User: My target is a DUF4280 domain-containing protein from Bacillota: MAQAYVVRGAKMKCDKGTHKKRINLPVSHGAYSNGNPMMNENDNVIGENISCFGVCRGGCPSSGDVTLKKEKGGTVTGKKCQIKVLKEWMNAKEDTLVDGAPALTTDSILICAYGGKIKFVTDGQA

The starting design is an 88-residue minibinder: GTLTVTPDGLIVFEPAPGTSNERAVNRVVQALNDMDNGNDEEDALLDRVIATLEARVKAAKPKERVRRIVVDLDFDNGTATIEMELVQ

The two are predicted to dock like this:
Amino acid sequence: MAQAYVVRGAKMKCDKGTHKKRINLPVSHGAYSNGNPMMNENDNVIGENISCFGVCRGGCPSSGDVTLKKEKGGTVTGKKCQIKVLKEWMNAKEDTLVDGAPALTTDSILICAYGGKIKFVTDGQA
Amino acid sequence: GTLTVTPDGLIVFEPAPGTSNERAVNRVVQALNDMDNGNDEEDALLDRVIATLEARVKAAKPKERVRRIVVDLDFDNGTATIEMELVQ
């Protein structure tokens, strides 16, 4: 995928998860790419920007199993993603600032403390 | 605010007093994102619903406030009913 700026609604995948999720931005930073609100490297807040990726096949603590519908039908059962993020997004574009912080691109990566690597699978720009 | 999400795809959100319209819509958008299974057809429906919600809040008059949002999804037919109640 060619490098592009990431905007609110871009889809993310965790390599230990079972479900893709859209990155969220409750309030725009005020910067836009093709009319879509841009993201920055500090948009790593669980429950605001980042949600759970379904069932975790990595190191998340067990709190009992959940059963979720799969993307291609059927179900998957396992421990629920309890994503924990300790650092900002990596590989943000340092020379483009959104609200004073480097802009997210499709090359940006977020690391979950429980072993997951989160990458964009779309840029969110339709 | 009060958010209700049913297994049948009904979402009802009543924001707390003082909630901005952007944040009220975003709370519903988060609920839609949380229920998305990644199936291409369901993704496309949810993208359209999200775009509609965002467009409606952008078109709201400056003193209008979201009192309630209702989204009723019909994944079987690929359709949705969206109601946004605005008050002044």

How does it sit on the target?

Advisor: It uses two helices and the loop between them. On its first helix, Glu22, Arg23 and Asn26 meet the target loop running from Asn24 to Ser28. Binder Asn33, Asp36, Asp43, Asp47 and Ile50 gather around target Arg22, on a strand. All structures and outcomes here are computed predictions, not measurements.

User: Suppose the binder gets R23M. Is that an upgrade for binding?

Advisor: Arg23 rests against target Val27. Replacing it is a predicted downgrade. Methionine finds no lasting partner, and binder Glu22 also loses touch with that valine, so the arginine may help seat this end of the helix.

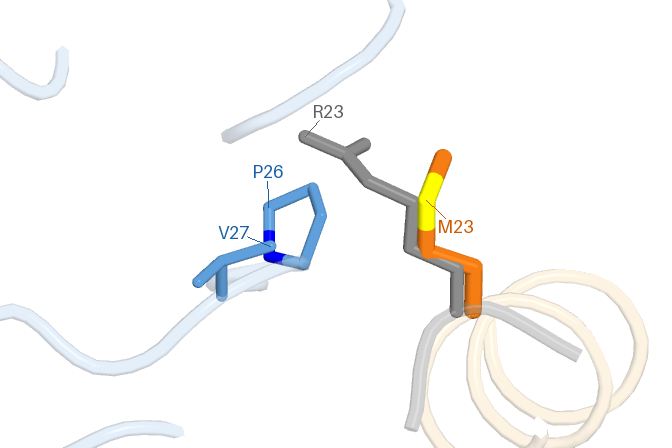
R23M near target Pro26 and Val27, with the old side chain gray, the new one orange and target residues blue. Throughout, dashed lines are the polar contacts of just the one model drawn; the text counts only contacts that most of the models share.

User: With N33V/D47A, would the binder hold on more firmly?

Advisor: Asn33 hydrogen-bonds to target Lys21 and Arg22, while Asp47, on the second helix, forms a salt bridge with that arginine. The predicted hold is far less firm, with no reliable placement. Both replacements are nonpolar, which probably leaves the arginine short of partners.

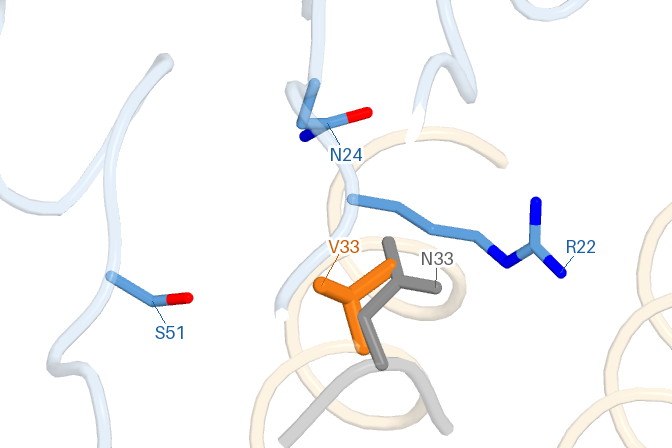
N33V with target Arg22, Asn24 and Ser51.

User: Should N26D/N37M be avoided?

Advisor: Asn26 hydrogen-bonds to target Asn24 and the Leu25 backbone and lies against target Pro26. In the binder's loop, Asn37 leans on target Lys69. Yes, predicted binding drops sharply, and the docking becomes uncertain. Aspartate lacks asparagine's hydrogen-bond donor, which may matter, though either mutation could be responsible.

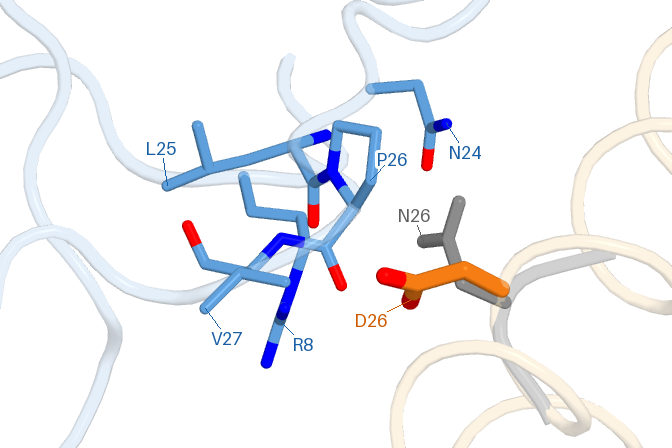
N26D laid onto the earlier pose, with target Arg8 and Asn24 through Val27.

User: Would swapping in N39K/E54Y be an upgrade?

Advisor: Asn39, in the loop, only grazes target Glu71, and Glu54, on the second helix, hardly reaches target Arg8. Yes, this is a large predicted upgrade, and the mutant becomes the incumbent, the design that further mutations build on.

Tyr54 now lies against target Arg8, while Lys39 just brushes target Lys70 and Glu71. Binder Asp34 gains a hydrogen bond to target Ser51, binder Asp36 trades target Arg22 for Lys21 and Leu68, and binder Asn33 loses its hydrogen bonds. An aromatic ring suits arginine's flat, charged group, making tyrosine the likelier contributor, but its effect isn't isolated.

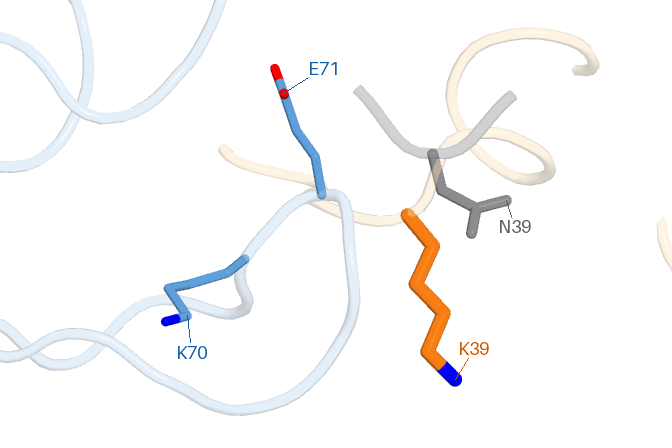
N39K with target Lys70 and Glu71.

User: Would E22N/L46D give that incumbent a firmer grip?

Advisor: Glu22 pairs with target Arg8, touches target Val27 and hydrogen-bonds to the backbone of target Ser28. Leu46, on the second helix, skims target Arg22. The modelled grip is much looser. The binder shifts, with Asn22 only brushing target Pro26 and Asp46 scarcely reaching target Arg22. Losing the glutamate's salt bridge plausibly unseats the first helix.

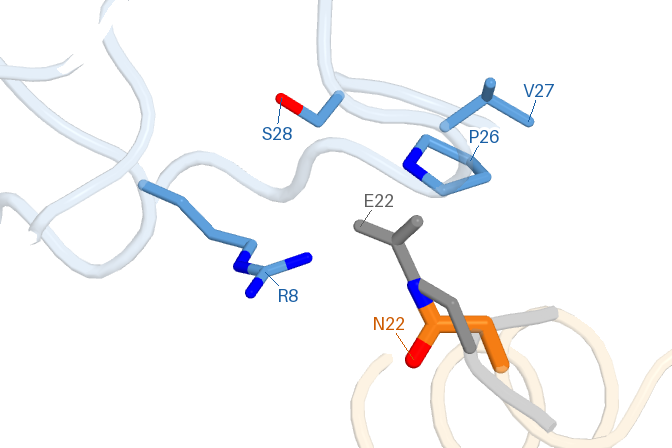
E22N with target Arg8, Pro26, Val27 and Ser28.

User: Is D43N/Y54F one to avoid?

Advisor: Asp43, on the second helix, forms salt bridges with target Lys11 and Arg22, and Tyr54 covers target Arg8. Yes, expected binding falls steeply, and no dependable pose emerges. Phenylalanine keeps the ring, so I suspect the lost charge more than the lost hydroxyl.

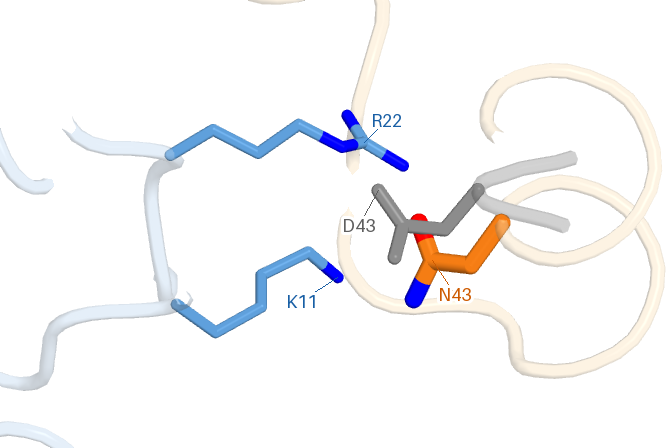
D43N with target Lys11 and Arg22.

User: Suppose someone puts in D36Y/D43Q. An upgrade?

Advisor: In the incumbent's loop, Asp36 pairs with target Lys21 and Lys80 and touches target Leu68, while Asp43 bridges target Lys11 and Arg22. No, it's a major predicted downgrade, without a trustworthy placement. Removing two acids probably spoils the match to this positive surface.

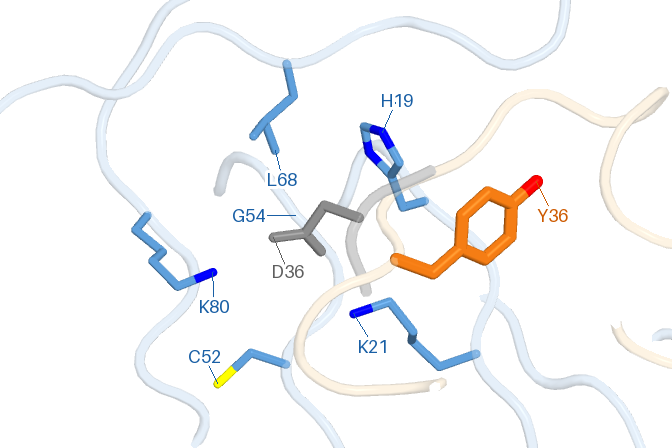
D36Y laid onto the earlier pose, with target residues including Lys21, Leu68 and Lys80.

User: Would the binder hold more firmly with E22D/N33T?

Advisor: Glu22 engages target Arg8, Val27 and Ser28, and Asn33 rests on target Arg22. No, it's predicted to hold far less firmly. Thr33 keeps that packing, but Asp22 only grazes target Pro26, and binder Asp34 loses its bond to target Ser51. Aspartate preserves the charge yet seems too short for the glutamate's salt bridge.

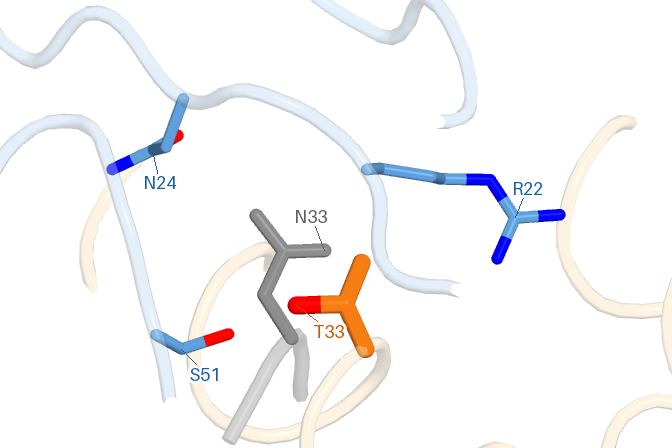
N33T with target Arg22, Asn24 and Ser51.

User: Should I avoid N26S?

Advisor: Asn26 contacts target Asn24, Leu25 and Pro26. Yes, computed binding drops a long way. Serine still bonds to target Asn24 and touches Pro26, but misses the Leu25 backbone. Other contacts rearrange, including a new salt bridge from binder Arg23 to target Glu48, without compensating. The longer amide seems necessary to reach the target backbone.

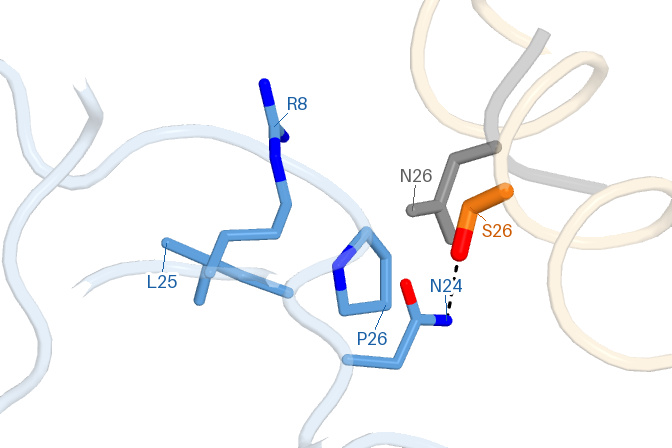
N26S with target Arg8, Asn24, Leu25 and Pro26.

User: Would N33Q be an upgrade?

Advisor: Asn33 sits against target Arg22. No, lengthening it is a large predicted downgrade. Glutamine keeps that contact, but binder Asp34 lets go of target Ser51, and binder Asp36 of target Lys21 and Leu68. The extra length may disturb how the end of the first helix fits.

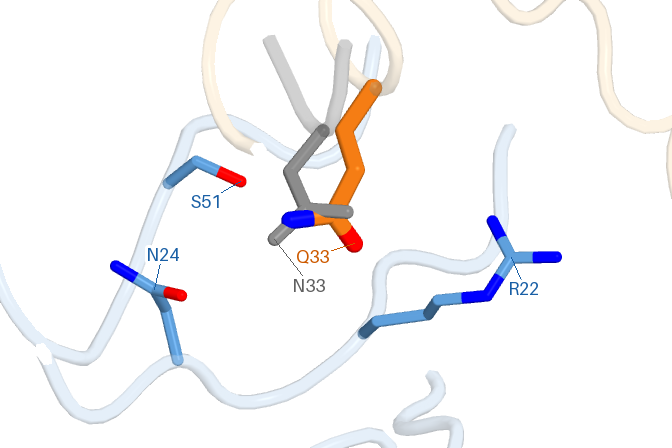
N33Q with target Arg22, Asn24 and Ser51.

User: Would D43H/I50Y make the hold firmer?

Advisor: Asp43 pairs with target Lys11 and Arg22, and Ile50, farther along the second helix, presses on that arginine. The predicted hold is much weaker. His43 hydrogen-bonds to the lysine and Tyr50 still meets the arginine, but the aspartate's salt bridges are gone. A hydrogen bond is probably a poor substitute for charge here, though tyrosine's bulk could also hurt.

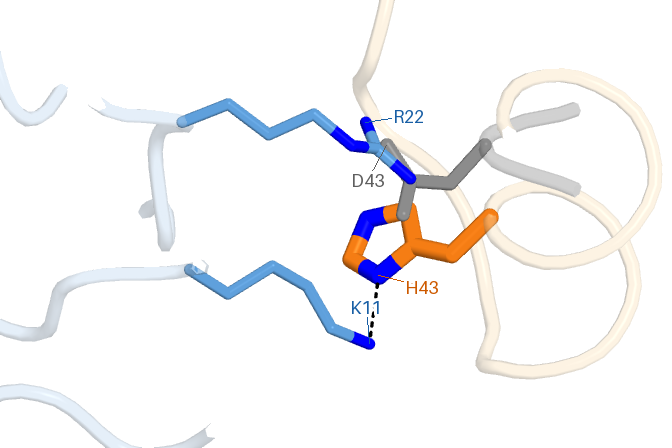
D43H with target Lys11 and Arg22.

User: Should D47T be avoided?

Advisor: In the incumbent, Asp47 forms salt bridges with target Lys11 and Arg22. Yes, predicted binding falls sharply, leaving no convincing pose. With nothing else mutated, this suggests that those basic residues need an acid opposite them, although threonine's branching may also strain the helix.

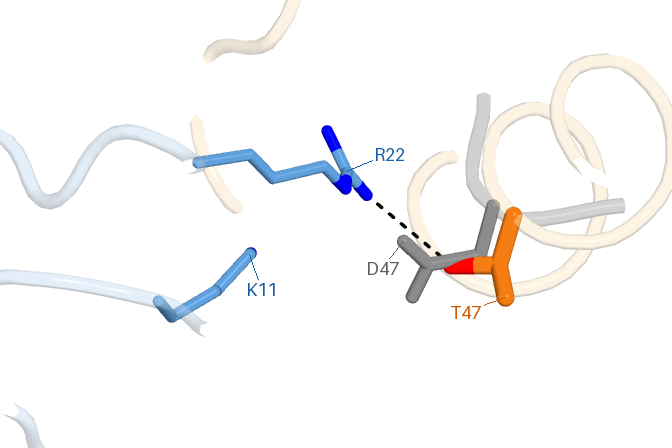
D47T with target Lys11 and Arg22.

User: Suppose V57F goes in. Is that an upgrade?

Advisor: Val57, on the second helix, has no consistent contact with the target. Yes, it's a predicted upgrade, and this mutant becomes the incumbent. Phenylalanine has no steady partner either. The backbone of binder Asp34 gains a hydrogen bond to target Lys21, but the contacts don't really explain the improvement.

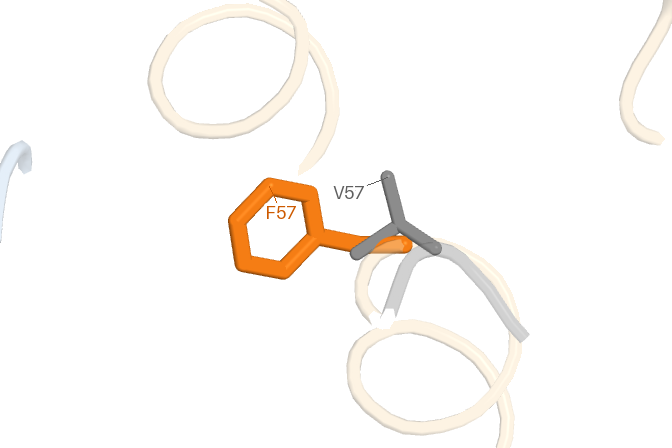
V57F, with no target residue close enough to draw.

User: With D47N/K58I, would it hold on more firmly?

Advisor: Asp47 bridges target Lys11 and Arg22, while Lys58, on the same helix, just skims target Gly35. No, the predicted hold is far weaker, and the placement is unreliable. Asparagine keeps roughly aspartate's shape, which again points toward the missing charge, without clearing K58I.

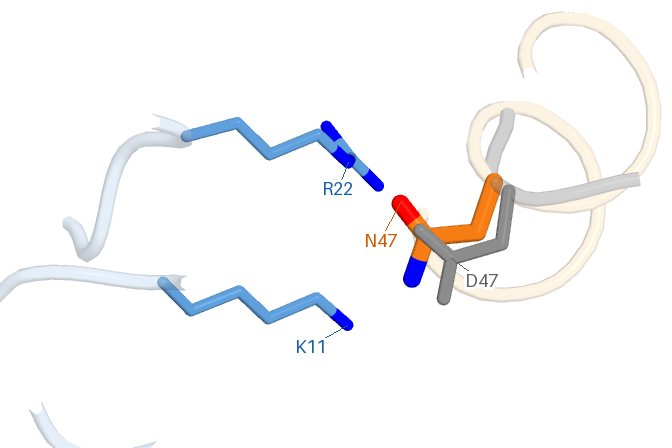
D47N laid onto the earlier pose, with target Lys11 and Arg22.

User: Is E22R a mutation to avoid?

Advisor: Glu22 pairs with target Arg8 and contacts target Val27 and Ser28. Yes, expected binding drops heavily, and no clear docking remains. Reversing the charge likely turns attraction to the target's arginine into repulsion.

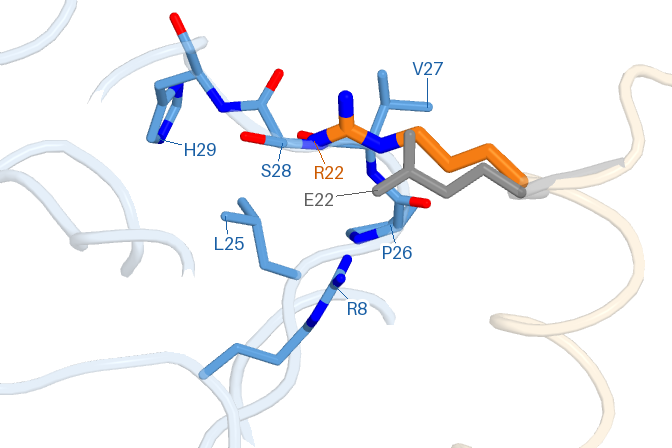
E22R laid onto the earlier pose, with target Arg8 and Leu25 through His29.

User: Would swapping in Y54W be an upgrade?

Advisor: Tyr54 lies against target Arg8. No, the prediction is more of a wash, so the incumbent keeps tyrosine. Tryptophan covers the same arginine, and binder Asp40 gains a backbone-to-backbone hydrogen bond with target Glu71. Either ring seems to give the arginine enough surface.

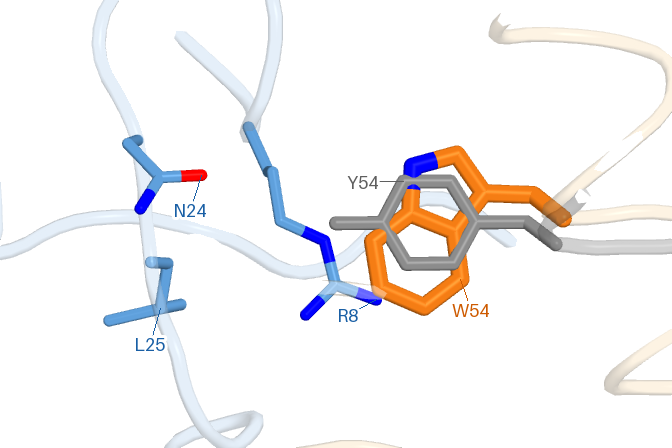
Y54W with target Arg8, Asn24 and Leu25.

User: Would K39N/D43E give a firmer hold?

Advisor: Lys39 brushes target Lys70 and Glu71, and Asp43 bridges target Lys11 and Arg22. Yes, the predicted hold is firmer, making this the incumbent. The restored Asn39 stays on the fringe. Glu43 keeps the salt bridge to target Lys11 and the backbone hydrogen bond with target Arg22, but its other salt bridge moves to target Lys20. A longer acid may fit these lysines better despite nearing the like charge of target Glu71, though the two mutations aren't separated.

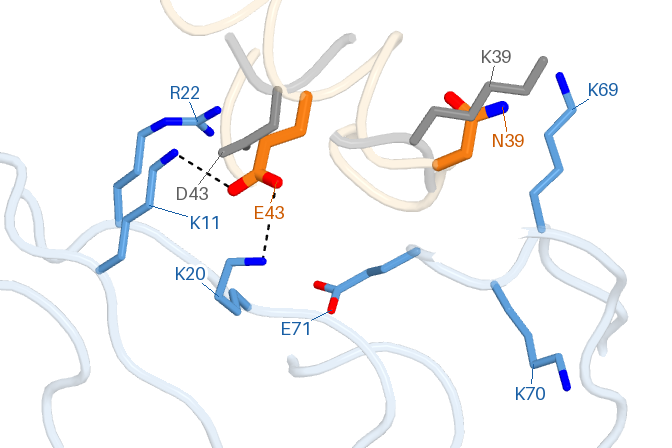
D43E and K39N with target Lys11, Lys20, Arg22 and Lys69 through Glu71.

User: Which design comes out best overall?

Advisor: The one carrying D43E/E54Y/V57F. It is predicted to bind far better than the start, with a confidently modelled interface. Its sequence is: GTLTVTPDGLIVFEPAPGTSNERAVNRVVQALNDMDNGNDEEEALLDRVIATLYARFKAAKPKERVRRIVVDLDFDNGTATIEMELVQ

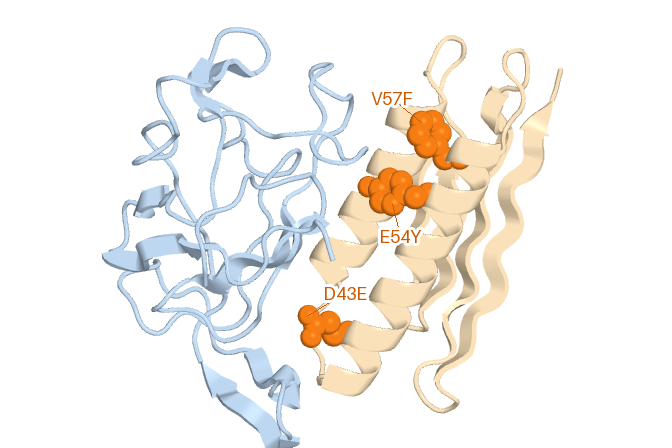
The final complex, with the target pale blue, the binder pale orange and side chains that differ from the start as orange spheres.

User: So what does this target want from a binder?

Advisor: The predictions favor acids placed to reach its basic residues: binder Glu22 for target Arg8, binder Asp47 for target Lys11 and Arg22, and an acid at binder position 43, where glutamate reaches target Lys11 and Lys20. They also favor binder Asn26 along the target loop's backbone, binder Asn33 beside target Arg22, and binder Arg23 against target Val27. Tyrosine or tryptophan at binder position 54 appears to suit target Arg8, and phenylalanine at 57 helps for unclear reasons.

They argue against neutralizing or reversing those acids, and against assuming that a similar side chain will do. Serine at binder position 26 and glutamine at 33 both stay polar, yet each sharply lowers predicted binding, so length seems to matter alongside chemistry.